# Reading an antibody interface on a bacterial nucleotidyltransferase domain

The target is a bacterial nucleotidyltransferase domain-containing protein, and the binder is an antibody Fv. The modelled site spans a helix, a neighboring strand and the residues just beyond that strand.

Target sequence: MERLLVQKGGFPSEIRGDIEKIESILIRYGAAKVILYGSLARGDYRADSDIDVCYEGIPDENYFRTVAECLMETQRRVSILDFKSIKGYFKQRILREGKLLYELK

Starting Fv: VH: QVQLQESGPGLVKPSETLSLTCTVSGFSISSAQVHWVRQAPGKGLEWLGVIFGGGFTYYNTPFTSRLTISVDTSKNQFSLKLSSVTAADTAVYYCARFYNRTLDHWGQGTLVTVSS VL: EIVLTQSPDFQSVTPKEKVTITCRASQSVYFNLHWYQQKPDQSPKLLIKHVDDLLSGIPSRFSGSGSGTDFTLTINSLEAEDAATYYCQQDFNGPMTFGQGTKLEIK

Modelled complex:
């Protein structure tokens, strides 16, 4: 399987490390896509900014376990959303401004 | 037909361990996700934690040192133990199934009173 | 912890009137907000999932709206059987939390 590599080298090492932990957990639970959004995706973040990600492909029965592991593996605040549960203007904003971190080909 | 039913002693003494069982039917326990919620008399609902059929657990922060949730797949049962109880732990205790991103089926609840 | 604050805590209402219950979250829960009805001595019953998705078998007089931090449950024409306590609940990230409840009684 080929993955789409999204450049993460533009973030400070602490933020990049946290992003990589979150991404690896999401992939382990079945994510077909992982998309960064919010200040990290826009580039107007601070050192203490939240990690905002959404995913596609993780089965609903794995939702709580996936989120729980993400929260236990990082001290940074994270927001983890299933893309299919996102509606309205917010969905359009993620589609326009999000950075693809991972996609299963 | 999905069913959940809580059972256990109605009275527990302070400092002892509260122990409850949730017996389930109508869905596969090995892939199940069961949550525990309690409600103090006249108060709102408080989430305690979740267990998966494979044994993974995640507890609400105030309860991490006192709460144990477990599963016995051979008996179709989930269990809750809460140690070192006080009067503040008096509540109706519910087990509920999480399915399709919601708590879609709840047990009838069982009242546990903590009193000396 | 995400705190959900409902308003009002209690309301005495006349049948056929429109009832509005609000739920405010201490931080965004996006669309992960659900509504439950609980009658005396009964377990909670799910009415609406994900803000506005009405469960099968729930009367159409119930509806939900909102997003982010501000949400509303509406009963368009109250029936006597709707006398109950209503709770909002979020499951966005981390522990689930519930609002403190809104009790509706019939005048």
């Amino acid at each position: 399987m080929e993955r789409l590599l999204v450049q993460k080298g533009g973030f400070p090492s602490e933020i990049r490390g946290d992003i990589e932990k979150i991404e690896s957990i999401l992939i382990r639970y079945g994510a077909a896509k992982v998309i960064l959004y919010g200040s990290l995706a826009r580039g107007d973040y601070r050192a203490d900014s939240d990690i905002d990600v959404c995913y596609e492909g993780i089965p609903d029965e794995n939702y709580f376990r996936t989120v729980a592991e993400c929260l236990m593996e990082t001290q940074r605040r994270v927001s983890i959303l299933d893309f299919k549960s996102i509606k309205g203007y917010f969905k359009q904003r993620i589609l326009r401004e999000g950075k693809l971190l991972y996609e299963l080909k | 037909q999905v069913q959940l039913q809580e059972s256990g002693p109605g009275l527990v003494k302070p400092s002892e361990t509260l122990s409850l069982t949730c017996t389930v039917s109508g869905f596969s326990i090995s892939s199940a996700q069961v949550h525990w919620v309690r409600q103090a008399p006249g108060k709102g609902l408080e989430w305690l934690g979740v267990i998966f059929g494979g044994g993974f657990t995640y507890y609400n922060t105030p309860f991490t040192s006192r709460l144990t949730i477990s599963v016995d797949t051979s008996k179709n049962q989930f269990s809750l133990k809460l140690s070192s109880v006080t009067a503040a732990d008096t509540a109706v205790y519910y087990c509920a199934r999480f399915y399709n991103r919601t708590l879609d089926h709840w047990g009838q609840g069982t009242l546990v009173t903590v009193s000396s | 912890e995400i705190v959900l604050t409902q308003s009002p805590d209690f309301q005495s209402v006349t049948p056929k009137e429109k009832v509005t219950i609000t739920c405010r979250a201490s931080q965004s829960v996006y669309f992960n907000l659900h509504w439950y009805q609980q009658k005396p001595d009964q377990s909670p019953k799910l009415l609406i999932k994900h803000v506005d998705d009405l469960l099968s078998g729930i009367p159409s007089r119930f509806s939900g709206s909102g997003s982010g931090t501000d949400f509303t449950l509406t009963i368009n024409s109250l029936e006597a059987e709707d006398a109950a306590t209503y709770y909002c609940q979020q499951d966005f990230n981390g522990p689930m939390t519930f609002g403190q409840g809104t009790k509706l009684e019939i005048k």

Antibody residues carry H: for the heavy chain or L: for the light chain, and target residues have no prefix. Numbering is sequential along each chain. All structures and reported effects on binding come from computation, not experiment.

In the starting model, the heavy chain lies along the helix bearing Y63, F64, R65, A68 and M72. The light chain also reaches that helix, and covers the V78 to D82 strand along with I86, K87 and F90. Each variant is built on and compared with the incumbent, the best design so far.

## 1. L:Y30N + L:F31I

The pair L:Y30N + L:F31I is far inferior to the start by the score. In CDR-L1, L:Y30 rests against L81 and F90, while L:F31 lies against I86 and K87. The variant has no reliable pose. Replacing both rings with smaller side chains probably uncovers this largely hydrophobic patch, though their separate costs are unknown.

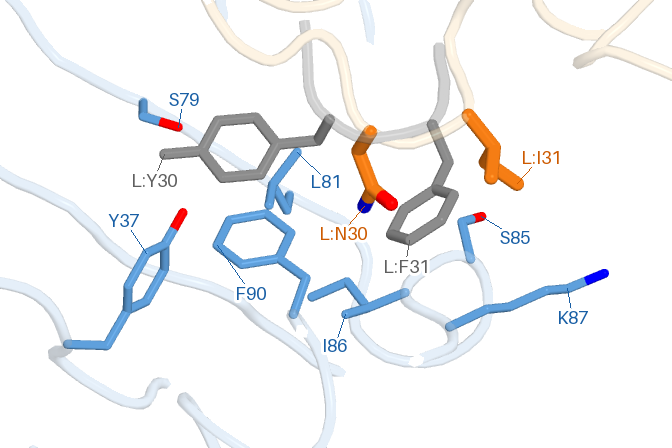
L:Y30N + L:F31I, with old side chains in gray, new ones in orange and target residues, including L81, I86, K87 and F90, in blue. The close-ups each come from a single predicted structure, whose polar contacts are dashed; the discussion ignores those that don't recur across predictions.

## 2. H:F52L + L:G94E

The calculation strongly disfavors H:F52L + L:G94E. H:F52 in CDR-H2 packs against R65, and L:G94 in CDR-L3 just grazes F64, V67 and L71. The new complex cannot be modelled with confidence. Glutamate may force a charge into a tight nonpolar space, and leucine may cover R65 less well than a ring.

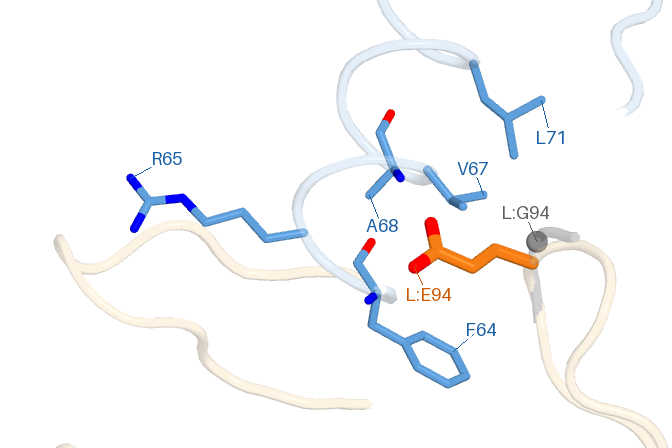
L:G94E near F64, V67 and L71, with the variant overlaid on the earlier design's pose.

## 3. L:F92R

On its own, L:F92R is far inferior by the score. The CDR-L3 phenylalanine lies across S79 and L81 on the strand, and with arginine no dependable pose emerges. A flexible, charged side chain is probably a poor replacement for a flat ring against leucine.

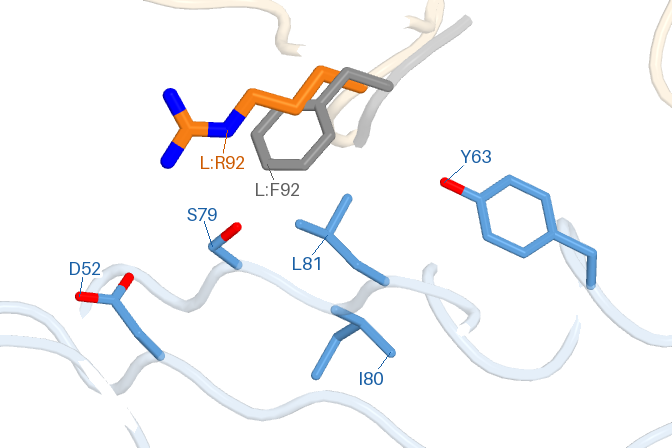
L:F92R beside Y63, S79, I80 and L81.

## 4. H:S31T + H:F98Y

H:S31T + H:F98Y is favored by the calculation, and both substitutions enter the incumbent. In CDR-H3, H:F98 only brushes D60, whereas H:Y98 packs against F64, a ring already touched by H:H35, H:W47 and L:M96. Neither serine nor threonine at H:31 makes steady contact. The added aromatic packing is the likelier source of the gain, although neither substitution is tested alone. Elsewhere, a backbone hydrogen bond from L:H50 to K87 disappears.

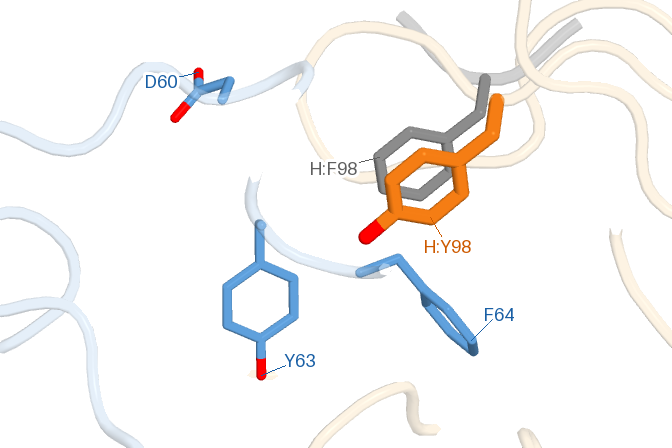
H:F98Y with D60, Y63 and F64.

## 5. L:Y30F + L:D91N

Against the new incumbent, L:Y30F + L:D91N is heavily disfavored. L:Y30 now hydrogen-bonds to Y37 as well as touching L81 and F90, and the backbone of L:D91 bonds to Y63. Both substitutions look conservative, yet the pose becomes uncertain. Losing the tyrosine hydroxyl, the aspartate charge or both could be responsible.

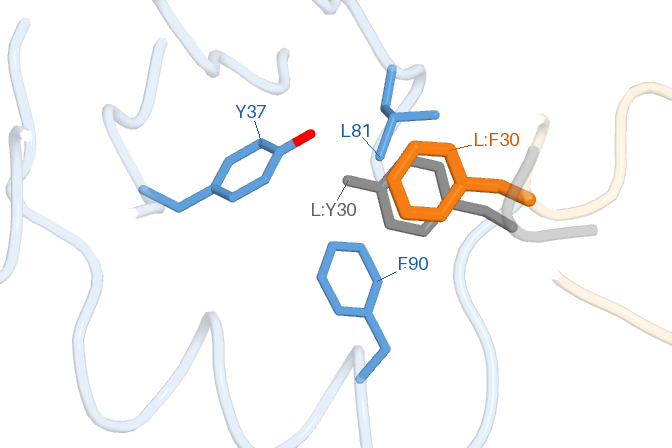
L:Y30F among Y37, L81 and F90.

## 6. L:G94A

By the score, L:G94A is inferior to the incumbent. Where glycine only skims F64, V67 and L71, alanine presses against F64. Its neighbor L:N93, however, loses its packing with V67 and S79 and its hydrogen bond to the I80 backbone. In this sequence context, the added methyl group seems to cost more next door than it gains.

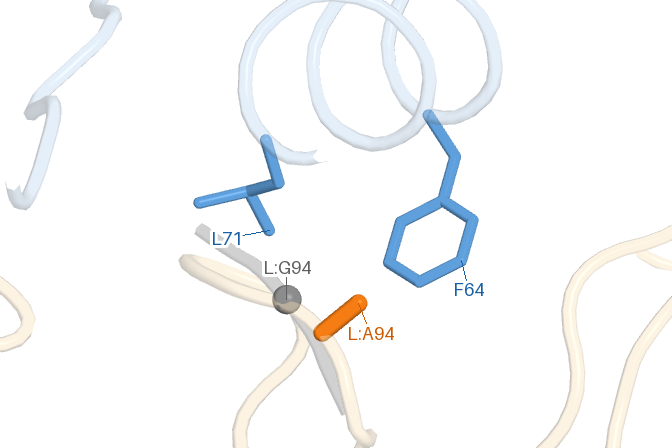
L:G94A next to F64 and L71.

## 7. L:Q27R

L:Q27R is superior by the score and is carried forward. The CDR-L1 glutamine hydrogen-bonds to R77. Arginine instead lies against R77 and bonds to the backbone of V78. This brings two positive charges close, but arginines can stack their flat ends, and here the new contacts appear to outweigh the repulsion.

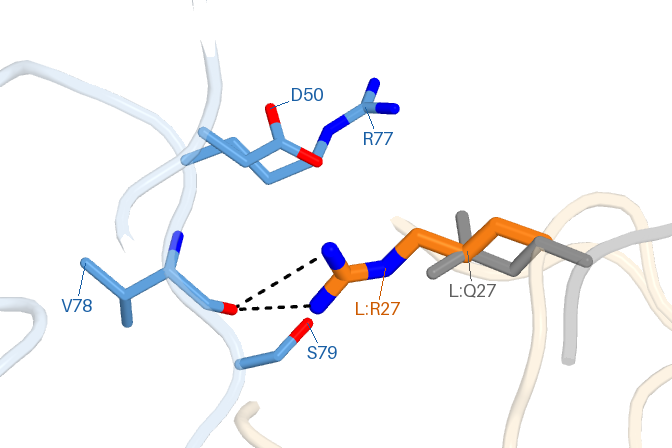
L:Q27R with D50, R77, V78 and S79.

## 8. L:F92I

The calculation disfavors L:F92I. Phenylalanine covers S79, I80 and L81, while isoleucine makes only glancing contact with Y63, V67, I80 and L81. Nearby, L:N32 gains a hydrogen bond to Y63, but L:Y30 loses its bond to Y37 and L:F31 leaves F90. Hydrophobicity alone seems insufficient here without the breadth of a ring.

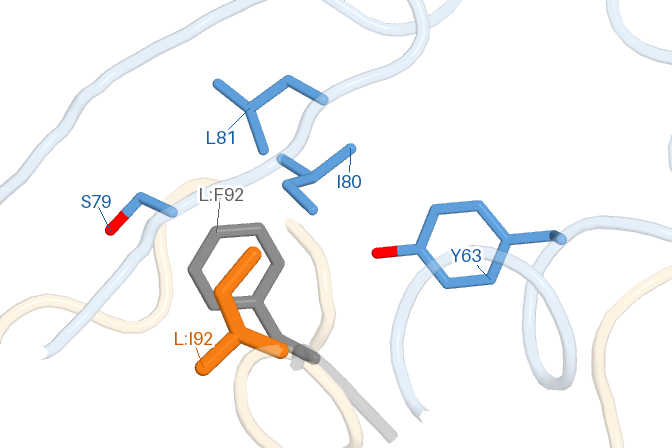
L:F92I near Y63, S79, I80 and L81.

## 9. L:N93V

With L:N93V, the design is far inferior by the score. The asparagine hydrogen-bonds to Y63 and the I80 backbone while nestling against V67, S79 and I80. Valine's branched side chain cannot form hydrogen bonds, which may explain why no trustworthy pose remains.

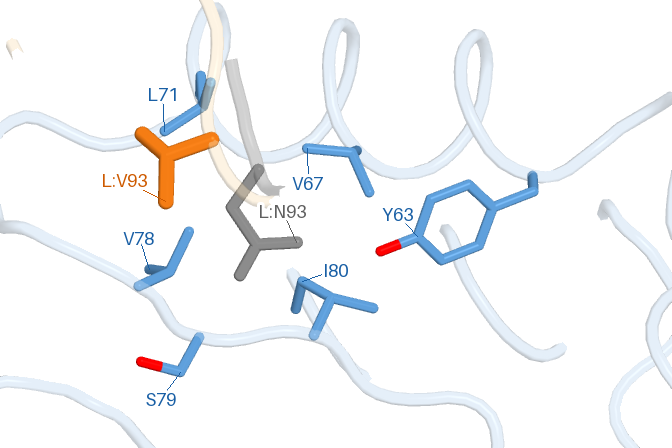
L:N93V amid Y63, V67, S79 and I80.

## 10. H:Q33I

H:Q33I is disfavored by the calculation. In the incumbent, this CDR-H1 glutamine hardly reaches E61 and F64. Isoleucine packs against E61 but offers its carboxylate no polar partner. Across the interface, L:N93 loses contact with V67 and S79 and its bond to the I80 backbone, so the cost may lie partly away from the substitution.

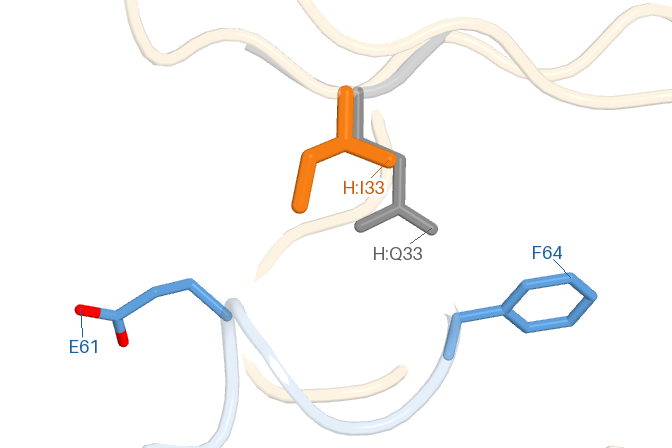
H:Q33I beside E61 and F64.

## 11. L:D91I

The score rates L:D91I inferior. Aspartate now makes only marginal contact with Y63, whereas isoleucine reaches F64. H:Q33 gains a bond to the E61 backbone, and H:R101 forms a salt bridge with D82 while approaching the positive K84. Meanwhile L:N93 slips off V67 and S79. With gains and losses mixed, the contacts do not clearly explain the result.

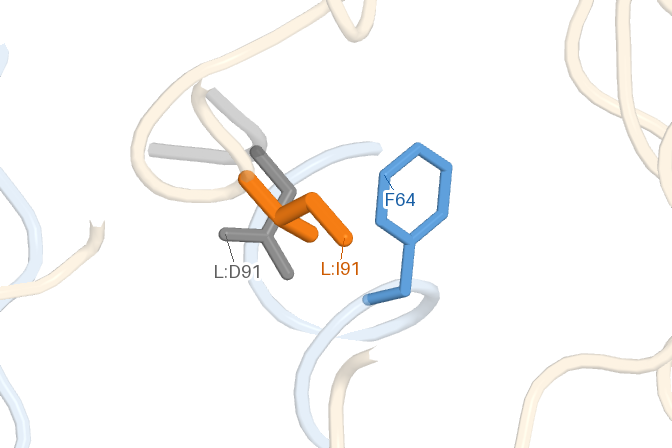
L:D91I with F64.

## 12. H:R101W

H:R101W is strongly disfavored by the calculation. The CDR-H3 arginine lies against D60 and Y63, and the tryptophan variant cannot be placed reliably. With the acidic D60 and D82 nearby, a flexible cation probably suits this spot better than a rigid, neutral ring system.

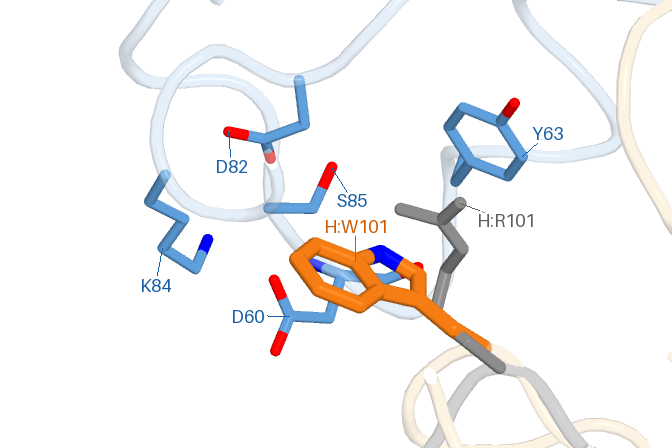
H:R101W among D60, Y63, D82, K84 and S85.

## 13. H:Y58V + H:R101Y

Together, H:Y58V + H:R101Y are far inferior by the score. H:Y58 in CDR-H2 spans F64, A68 and M72 on successive helical turns, a reach valine is unlikely to match. Tyrosine at H:101 removes the positive charge beside D60. No convincing pose results, and either substitution could be the cause.

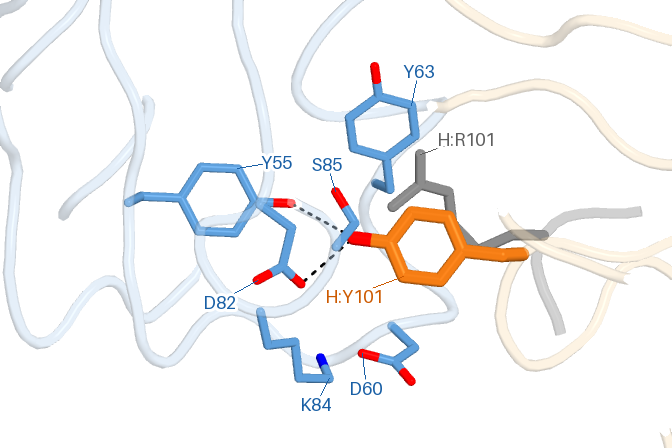
H:R101Y with D60, Y63, D82 and S85.

## 14. H:V50W

The calculation heavily disfavors H:V50W. This CDR-H2 valine touches F64, which other antibody side chains already surround. Tryptophan probably overfills the space, although the variant's pose is too uncertain to establish a clash.

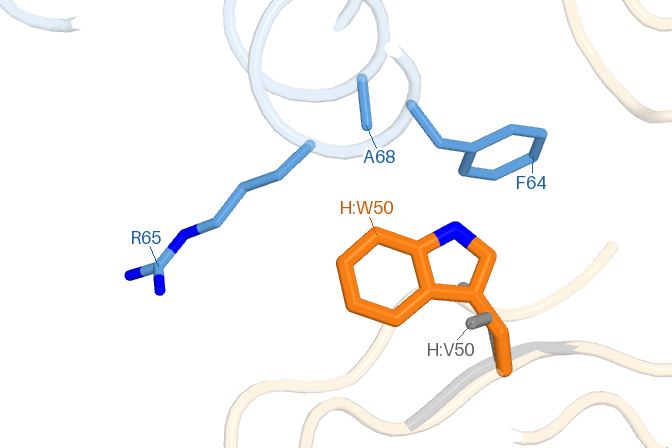
H:V50W near F64, R65 and A68, with the variant superimposed on the earlier design's pose.

## 15. H:Y58V + L:R27Q

By the score, H:Y58V + L:R27Q is far inferior. One substitution removes the ring covering F64, A68 and M72, and the other removes the arginine meeting R77 and V78. The model settles on no reliable arrangement. Earlier designs hold a pose with L:Q27, so suspicion falls mainly on H:Y58V, though it is not isolated.

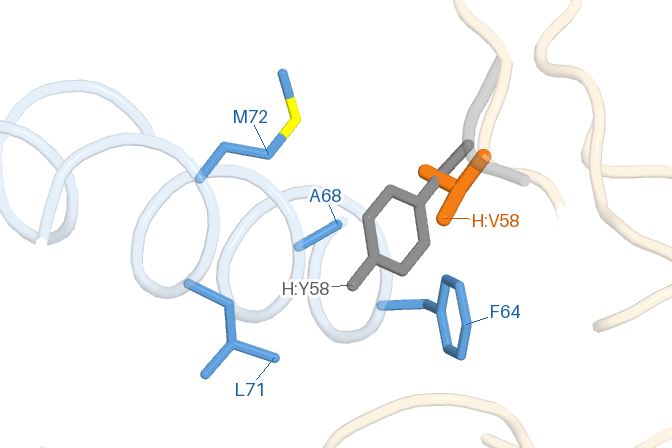
H:Y58V facing F64, A68, L71 and M72.

## 16. H:Y98F + L:Y30R

H:Y98F + L:Y30R is sharply disfavored by the calculation. In the incumbent, H:Y98 meets F64, while L:Y30 bonds to Y37 and sits against Y37, L81 and F90. The variant's contacts cannot be assigned with confidence. Since the start accommodates H:F98, placing arginine in that hydrophobic cluster is plausibly the larger problem.

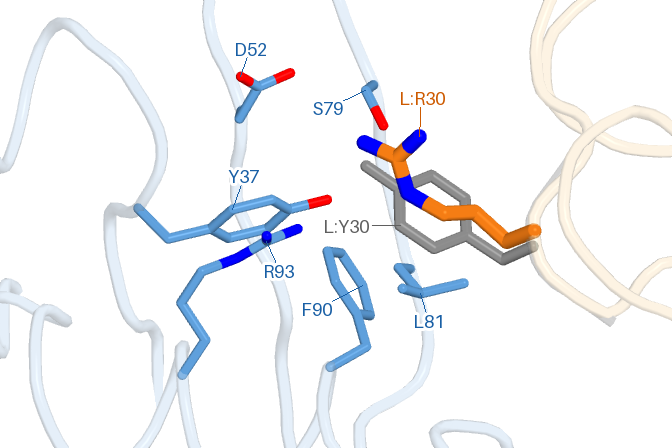
L:Y30R near Y37, L81, F90 and R93.

## 17. L:G94A

Made on the current incumbent, L:G94A is superior by the score and is kept. Alanine again turns glycine's faint touch on F64 into packing. H:F56 shifts from A68 to M72, and H:R101 gains a salt bridge to D82, close to K84. H:V50 loses F64, and L:N93 loses V67.

The same substitution is disfavored in variant 6, whose sequence differs only in lacking L:Q27R. The arginine may steady the light chain on the strand and so let CDR-L3 accommodate the methyl group. Whatever the mechanism, a substitution's computed value can reverse with its background.

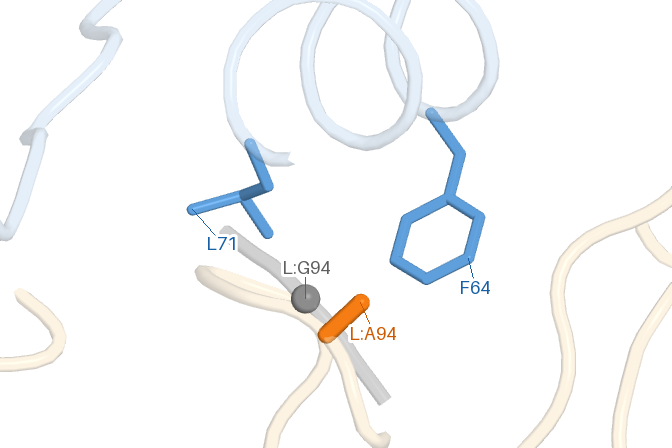
L:G94A alongside F64 and L71.

## The final design and what the target wants

Variant 17 is the best overall and is far superior to the start by the score. It carries H:S31T + H:F98Y + L:Q27R + L:G94A, and its interface is predicted with confidence.

Final Fv: VH: QVQLQESGPGLVKPSETLSLTCTVSGFSISTAQVHWVRQAPGKGLEWLGVIFGGGFTYYNTPFTSRLTISVDTSKNQFSLKLSSVTAADTAVYYCARYYNRTLDHWGQGTLVTVSS VL: EIVLTQSPDFQSVTPKEKVTITCRASRSVYFNLHWYQQKPDQSPKLLIKHVDDLLSGIPSRFSGSGSGTDFTLTINSLEAEDAATYYCQQDFNAPMTFGQGTKLEIK

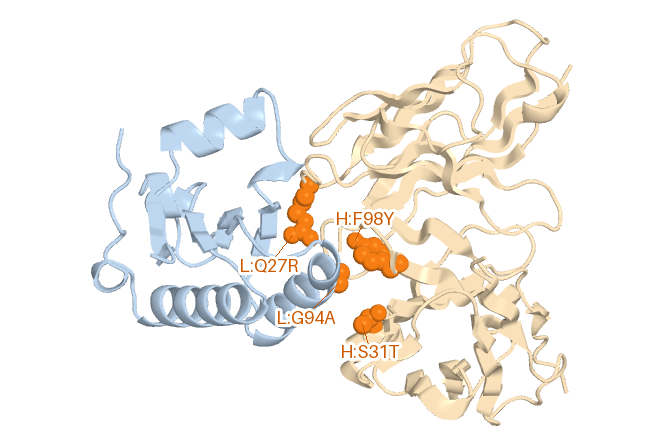
The whole final complex, with the target in pale blue, the binder in pale orange and side chains that differ from the start as orange spheres.

On the helix, the predictions favor a snug enclosure of F64, formed by H:H35, H:W47, H:F52, H:Y98, L:A94 and L:M96. The rings of H:F56 and H:Y58 extend that cover toward M72. Position L:94 appears to need a small residue, with alanine favored only in the background containing L:R27.

Along the strand and beyond, they favor arginine at L:27 against R77, phenylalanine at L:92 over S79 to L81, and the rings of L:Y30 and L:F31 around F90. Polar side chains also matter. Asparagine is preferred at L:93, where it finally touches L71 and bonds to the V78 backbone, and arginine is preferred at H:101 near D60, D82 and S85.

The predictions argue against shrinking the contacting rings, putting charge against nonpolar patches, crowding H:50 or making H:101 aromatic. They also disfavor trading the polar residues at H:33, L:91 and L:93 for branched hydrophobic ones. Preferences drawn only from paired substitutions, including those at L:30, L:31, H:52, H:58 and H:98, remain the least certain.